Designing a minibinder for a viral tail completion protein

Target, the tail completion protein: MENNEYQWVSDFKVKIASYLKMKIPQSHPKAYVTDKSKDLSDPTFPTVYFHAMPFTETGQDLEARSVNGITASYQVDVITNKSQEEAEAIMSTVAGLFKRLRFQITSMPEFNNTSQDTYRSTARFRRTVGADDTL

Starting minibinder: PSLRELVDEAARVAGMTDAQRRALLDRLERAIRELPSVEAVGDAFAPALYQVGEIAKLNPNVSWEELDRVNIALINEGVRLGREHQAEEARRQ

Computed backbone of the complex, before any changes:
Amino acid sequence: MENNEYQWVSDFKVKIASYLKMKIPQSHPKAYVTDKSKDLSDPTFPTVYFHAMPFTETGQDLEARSVNGITASYQVDVITNKSQEEAEAIMSTVAGLFKRLRFQITSMPEFNNTSQDTYRSTARFRRTVGADDTL
Amino acid sequence: PSLRELVDEAARVAGMTDAQRRALLDRLERAIRELPSVEAVGDAFAPALYQVGEIAKLNPNVSWEELDRVNIALINEGVRLGREHQAEEARRQ
């Protein structure tokens, strides 16, 4: 009923989520892939937590070709209890998938140790997307 | 392309039997009918498409690039069909 000019943005997020949930387990069968922050309060290890950062609209260019364009930004956290090497291997897979989806890495993987037996890698990815673009 | 056409293409690329192809189509059609929301497409489709990849591993000549492209198309179609289903449900209310 209502015309939601941002429905395509919501659909794009669903498509990204669907792709990551399909592809990451093909290389890492034990990885739990989620965009729900509540899953981190009782985590399954390894976990790949991805979430959309606030998207921004791109400005209209002189040819008006980027009307309804957005800059899509994601942060991904890989969390494991096994080793930093495992976190890095999973993040390498994640980065490759985002590259196939035409994202640029905008933050090099940061390696955080939360003190005991928990290993973490965090990265950010960005892509400019138009309303008529597919995944 | 329709969901059936995309499933036929995935089956061709992955080397699926007719029984596997029919099971995949039935599974995806059920997933669409039973979606709680469009946001659930990933949870509904990903296990089925993961299984297609496992079948494809048994085929030494599979094109993984082509399979990935078809799987992406299936995700796109799943979102489209999920939106149509959601809109249909809203009109019944």
């Amino acid at each position: 009923m209502e015309n939601n000019e941002y429905q395509w943005v919501s659909d794009f997020k669903v498509k990204i989520a669907s792709y990551l949930k399909m592809k990451i387990p093909q290389s890492h069968p034990k990885a739990y892939v989620t965009d729900k922050s509540k899953d981190l309060s009782d985590p399954t290890f390894p976990t790949v937590y991805f979430h959309a950062m606030p998207f921004t609209e791109t400005g209209q260019d002189l040819e008006a070709r980027s009307v309804n364009g957005i800059t899509a930004s994601y942060q991904v956290d890989v969390i494991t209890n096994k080793s930093q090497e495992e976190a890095e291997a999973i993040m390498s897979t994640v980065a490759g998938l985002f590259k196939r989806l035409r994202f640029q890495i905008t933050s090099m993987p940061e390696f955080n140790n939360t003190s005991q037996d928990t290993y973490r890698s965090t990265a950010r990815f960005r892509r400019t997307v138009g309303a008529d673009d597919t995944l | 392309p329709s969901l059936r056409e995309l499933v036929d293409e995935a089956a061709r690329v992955a080397g699926m039997t007719d029984a596997q192809r029919r099971a995949l189509l039935d599974r995806l059609e059920r997933a669409i009918r039973e979606l709680p929301s469009v946001e659930a497409v990933g949870d509904a489709f990903a296990p089925a498409l993961y299984q297609v990849g496992e079948i494809a591993k048994l085929n030494p000549n599979v094109s993984w690039e082509e399979l990935d492209r078809v799987n992406i198309a299936l995700i796109n179609e799943g979102v489209r069909l999920g939106r149509e289903h959601q809109a249909e449900e809203a009109r019944r209310q």

None of these binders has been made or tested, and all structures and binding effects are computed.

What does Q51G do to the starting design, the first baseline? Binder Q51 lies in helix 3 and has no stable contact with the target.

Prediction: The substitution is predicted to be tolerated, and the baseline is unchanged. Glycine makes no contact either, so this side chain probably contributes little.

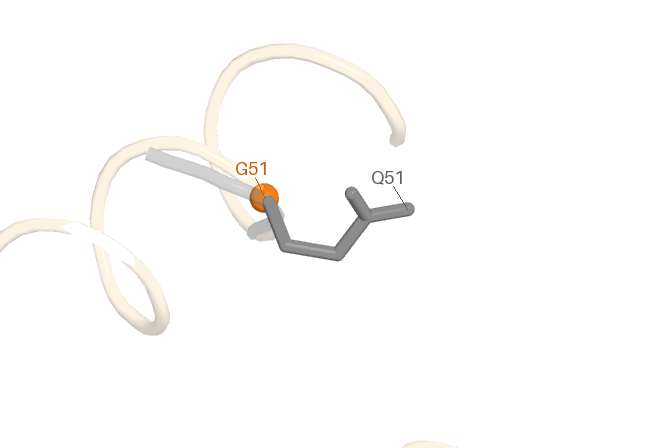
Q51G, with no target residue close enough to draw; in close-ups the old side chain is gray, the new one orange and target residues blue. In every panel, a dashed line is a polar contact in that particular model; the text counts only contacts that most of the models share.

How does E39D fare? Binder E39, in helix 3, only grazes target S10 and V14.

Prediction: The predicted effect is neutral, and the substitution is not kept. The shorter aspartate still brushes target V14. Binder R83 loses its hydrogen bond to target S10, which suggests that bond is dispensable.

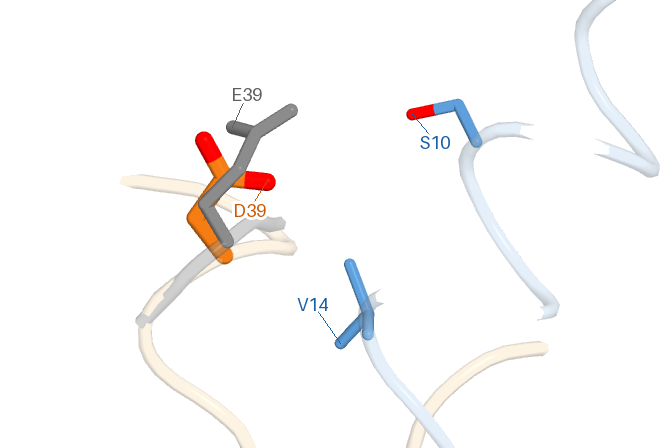
E39D with target S10 and V14.

Does H85K matter? Binder H85 sits in helix 4, with no lasting target contact.

Prediction: This candidate is predicted to bind about as well as the baseline, which stays. Lysine also remains clear of the target, so its charge apparently finds no partner there.

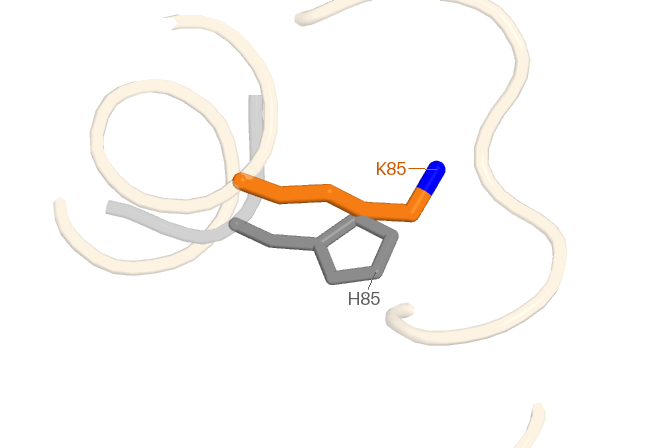
H85K, with no target residue near enough to draw.

What happens with D68K and I72W together in helix 4? Binder D68 forms salt bridges with target K23 and R100, and rests against target Y19 while hydrogen bonding to it. Binder I72 lies against target Y19 and L135.

Prediction: The pair is predicted to be severely damaging and is dropped. Binder K68 has no stable contact, while W72 keeps the isoleucine's partners and adds target K15 and L101. Placing a positive charge beside a lysine and an arginine is a likely cause, though the tryptophan's bulk may share the blame.

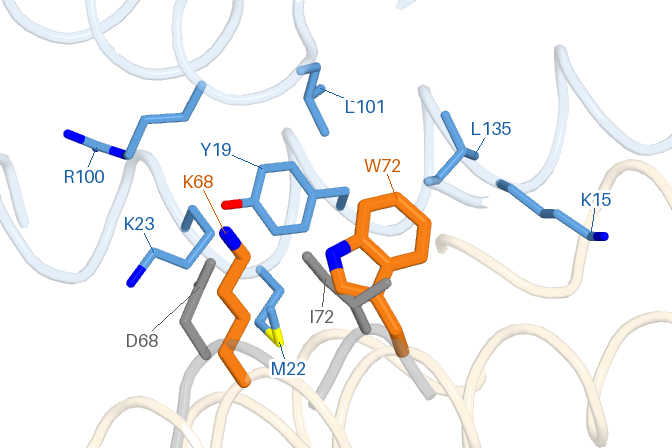
I72W and D68K with target K15, Y19, M22, K23, R100, L101 and L135.

What about A46Y with D68N? Binder A46, in helix 3, nestles against target K21 and M22, and binder D68 links target Y19, K23 and R100.

Prediction: The candidate is predicted to bind far worse, so the baseline stands. Binder N68 preserves the interactions with target Y19 but, being uncharged, forms no salt bridges. Binder Y46 touches target M22 and P25 and leaves K21. Both candidates lacking the acid at 68 do badly, which points to its charge, but neither changes that position alone.

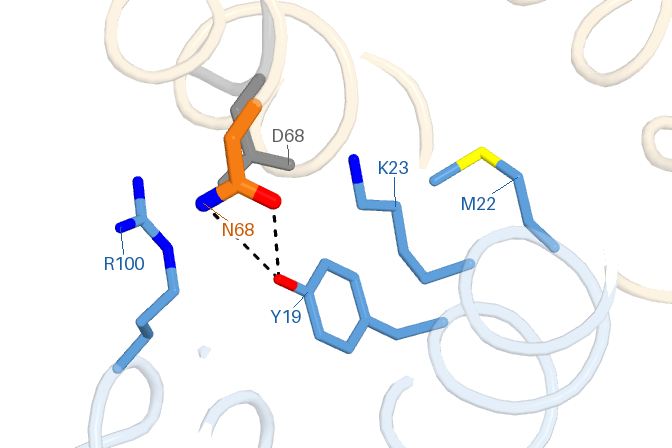
D68N with target Y19, M22, K23 and R100.

What is the effect of V79W? Binder V79, in helix 4, sits against D11, V14 and K15 on a target helix.

Prediction: The predicted effect is strongly negative, and valine stays. Tryptophan touches target D11 and K15 but not V14. Neighboring contacts shift too, with binder I75 leaving target M22 and binder N76 no longer lying against target K15. The large ring probably disturbs a close fit between the helices.

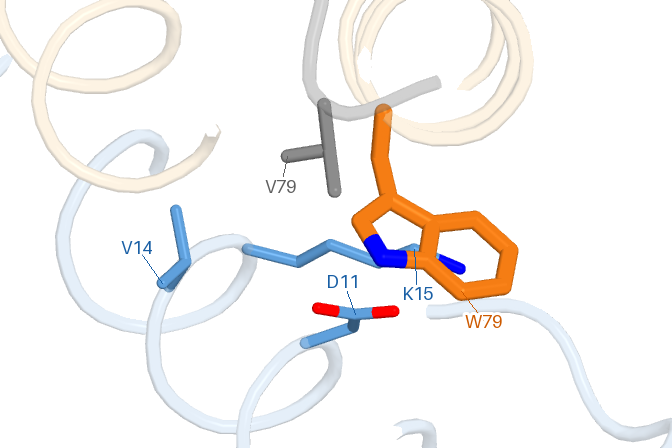
V79W with target D11, V14 and K15.

How does I75F compare? Binder I75, in the middle of helix 4's contact face, meets target K15, S18, Y19 and M22.

Prediction: It is expected to hurt a great deal and is discarded. Phenylalanine reaches only target S18 and M22. Although hydrophobic like isoleucine, its flat, rigid ring seems to be the wrong shape for this hollow.

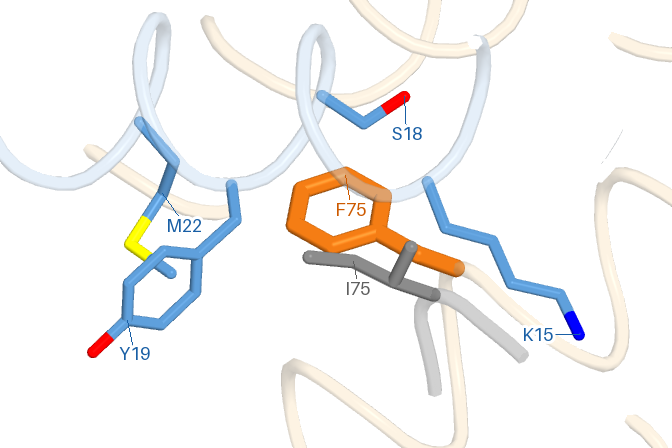
I75F with target K15, S18, Y19 and M22.

What follows from R83L? Binder R83, further along helix 4, lies against target Q7 and D11, with a salt bridge to D11 and a hydrogen bond to S10.

Prediction: The substitution is computed to be highly unfavorable and is not adopted. Leucine merely touches target D11. That carboxylate now faces a nonpolar side chain unable to bond with it, which probably explains the loss.

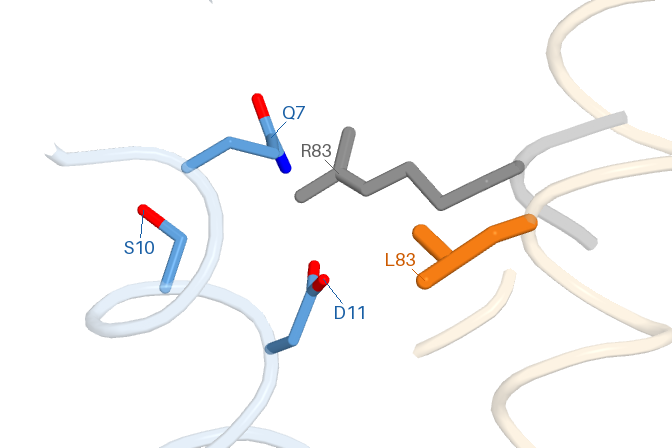
R83L with target Q7, S10 and D11.

And I75V combined with R83Q? Binder I75 contacts target K15, S18, Y19 and M22, while binder R83 engages target Q7, S10 and D11.

Prediction: The pair is predicted to be tolerated, with no clear gain, so the baseline remains. Valine keeps all of isoleucine's partners and adds target L135. Glutamine hydrogen bonds to target D11, and binder L49 gains a backbone hydrogen bond to target Q26. A neutral polar group may therefore suffice at 83, at least in this combination.

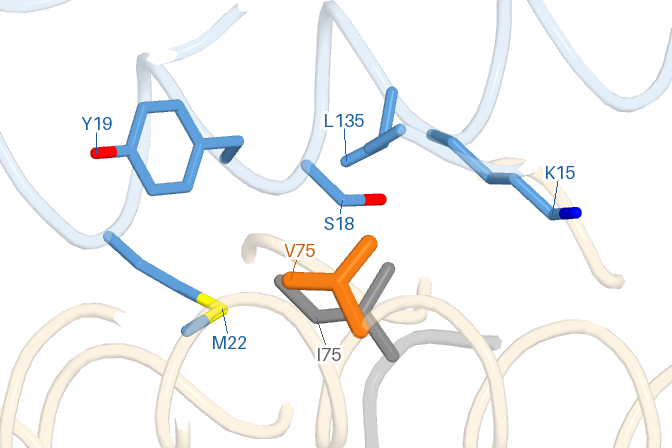
I75V with target K15, S18, Y19, M22 and L135.

What does I75L do? The substitution moves a branch within the binder side chain that touches target K15, S18, Y19 and M22.

Prediction: The candidate is predicted to bind worse and is set aside. Leucine retains only target S18 and Y19. Isoleucine and valine both branch next to the backbone, unlike leucine and phenylalanine, so that shape appears to suit this site.

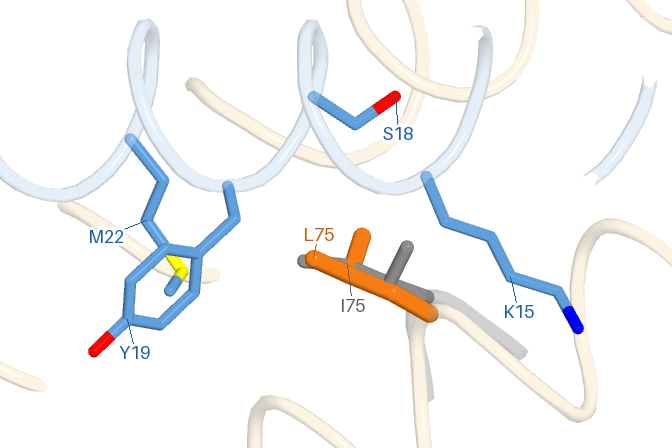
I75L with target K15, S18, Y19 and M22.

How do N71F and R83K work together? Binder N71, in helix 4, touches target M22, and binder R83 contacts target Q7 and S10 while pairing with D11.

Prediction: Their predicted effect is negative, and neither is kept. Binder F71 still touches only target M22. Binder K83 maintains the salt bridge to target D11 but loses Q7 and S10. Since the glutamine candidate holds level without that bridge, charge at 83 cannot be the whole story, and the ring at 71 may be responsible.

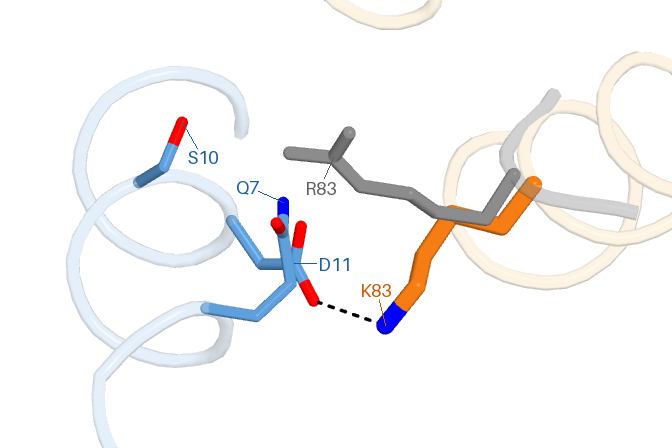
R83K with target Q7, S10 and D11.

What comes of N76F? Binder N76, in helix 4, lies against target K15 and hydrogen bonds to it.

Prediction: It is predicted to be very damaging, and asparagine stays. Phenylalanine touches target K15 and L135 but cannot supply the hydrogen bond. Binder I72 also loses target L135, and binder I75 loses target K15, suggesting that the ring crowds out its neighbors.

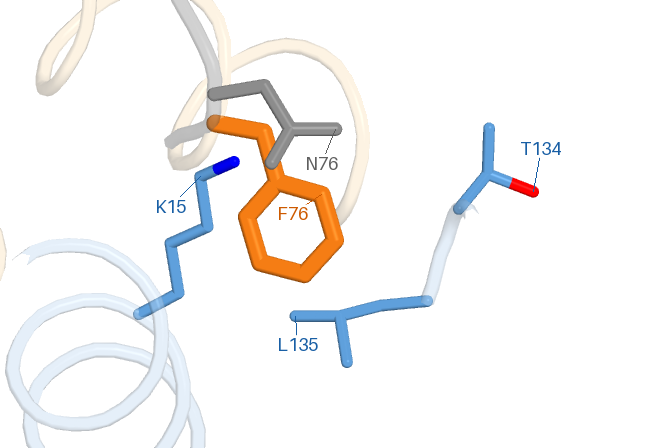
N76F with target K15, T134 and L135.

What about V38L with Y50R, both in helix 3? Binder V38 skims target V14, and binder Y50 rests on target P25 and Q26.

Prediction: The pair is expected neither to help nor to hurt, and is not carried forward. Binder L38 only brushes target D11 and V14. Binder R50 keeps the tyrosine's partners, adds target M22 and hydrogen bonds to the backbone of target K21. These added contacts bring no evident net benefit.

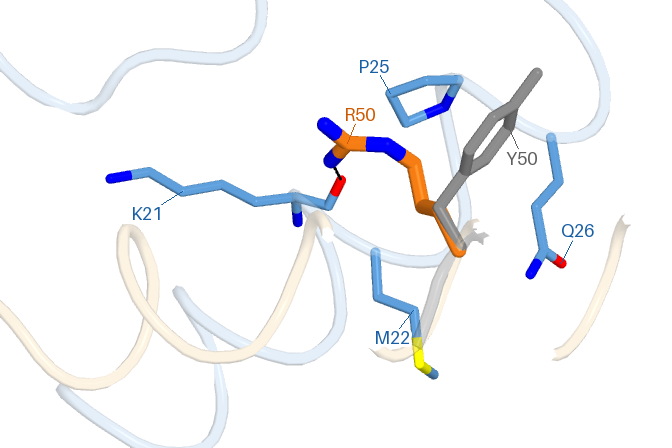
Y50R with target K21, M22, P25 and Q26.

How does Y50R fare alongside S63D? Binder Y50 touches target P25 and Q26, while binder S63 lies in a loop with no stable target contact.

Prediction: This candidate is predicted to bind better and becomes the baseline, carrying both substitutions. Binder R50 lies against target M22 and P25 and hydrogen bonds to the backbone of target K21. Binder D63 makes no stable contact, though its charge might complement the basic target surface from a distance. Because Y50R brings no gain with V38L, and neither Y50R nor S63D is tried alone, the credit cannot be assigned.

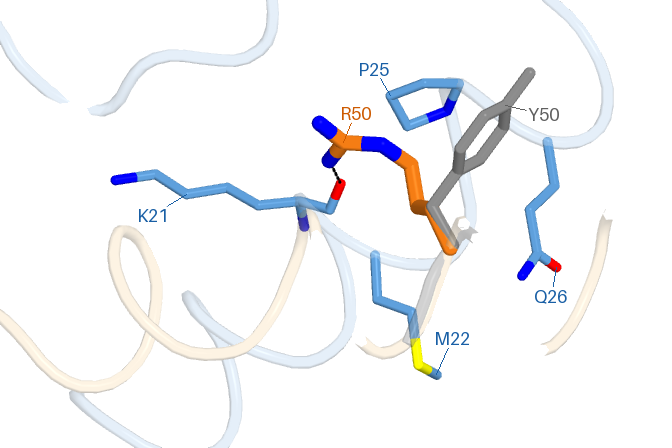
Y50R with target K21, M22, P25 and Q26.

What does P47E do to this baseline? Binder P47 sits within helix 3 and has no steady contact with the target.

Prediction: The substitution is predicted to be advantageous and joins the baseline. Glutamate makes no stable contact itself. Elsewhere, binder E39 gains a salt bridge to target K36 while nearing the like-charged D35, binder A46 gains target S18, and binder R50 loses its hydrogen bond to target K21. Proline disrupts helical hydrogen bonding, so replacing it may let helix 3 settle differently, but the contacts do not establish the cause.

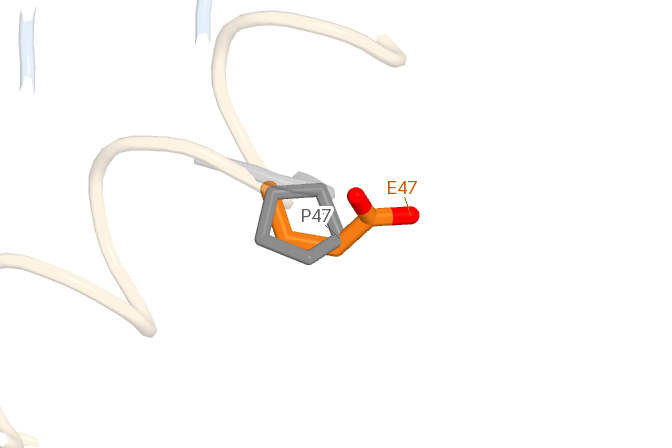
P47E, with no target residue close enough to draw.

Does E54D make a difference? Binder E54, in helix 3, lightly touches target Q26.

Prediction: The computed effect is negligible, and the baseline keeps glutamate. The shorter aspartate has no stable contact, so the touch on target Q26 probably matters little.

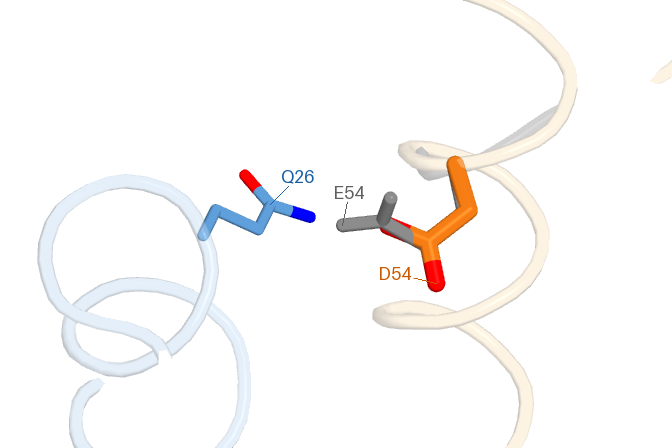
E54D with target Q26.

The best design overall carries P47E, Y50R and S63D. It is predicted to bind far better than the starting design, and its interface is modelled with confidence.

Final minibinder: PSLRELVDEAARVAGMTDAQRRALLDRLERAIRELPSVEAVGDAFAEALRQVGEIAKLNPNVDWEELDRVNIALINEGVRLGREHQAEEARRQ

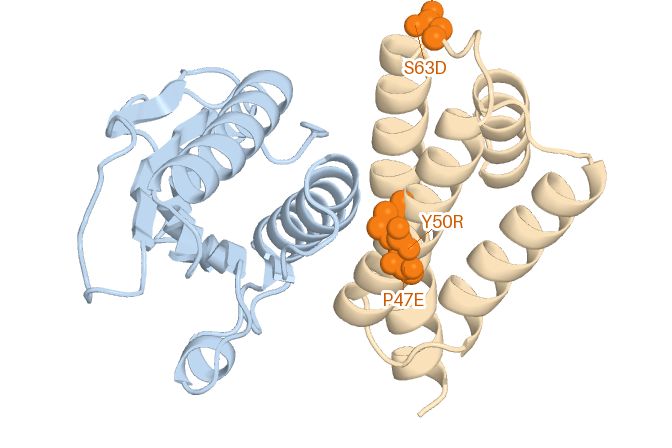
The final complex, with the target pale blue, the binder pale orange and side chains that differ from the start as orange spheres.

What does this target want from a binder?

The predictions favor a closely fitted helix 4 with complementary polar ends. At binder 68 they favor an acid facing target K23, R100 and Y19, although that evidence comes from paired substitutions. At binder 83 they favor arginine, or possibly glutamine, able to bond with target D11. Between these, they favor compact hydrophobic residues: isoleucine at 72 against target Y19 and L135, isoleucine or perhaps valine at 75 against target K15, S18, Y19 and M22, and valine at 79 against target D11, V14 and K15. Binder 76 suits a small polar residue, and in the final model its asparagine hydrogen bonds to the backbone of target L135.

On helix 3, binder G42 hydrogen bonds through its backbone to target S18, binder D43 pairs with target K21, and binder A46, L49 and R50 gather around target M22. The predictions favor glutamate over proline at 47, and arginine at 50 together with aspartate at 63, so positions without direct contact deserve attention too.

They disfavor leucine at 75 or 83 and, most consistently, new aromatic rings within the interface. Every candidate that adds one, at 46, 71, 72, 75, 76 or 79, is predicted to bind worse, with the ring isolated as the cause at 75, 76 and 79.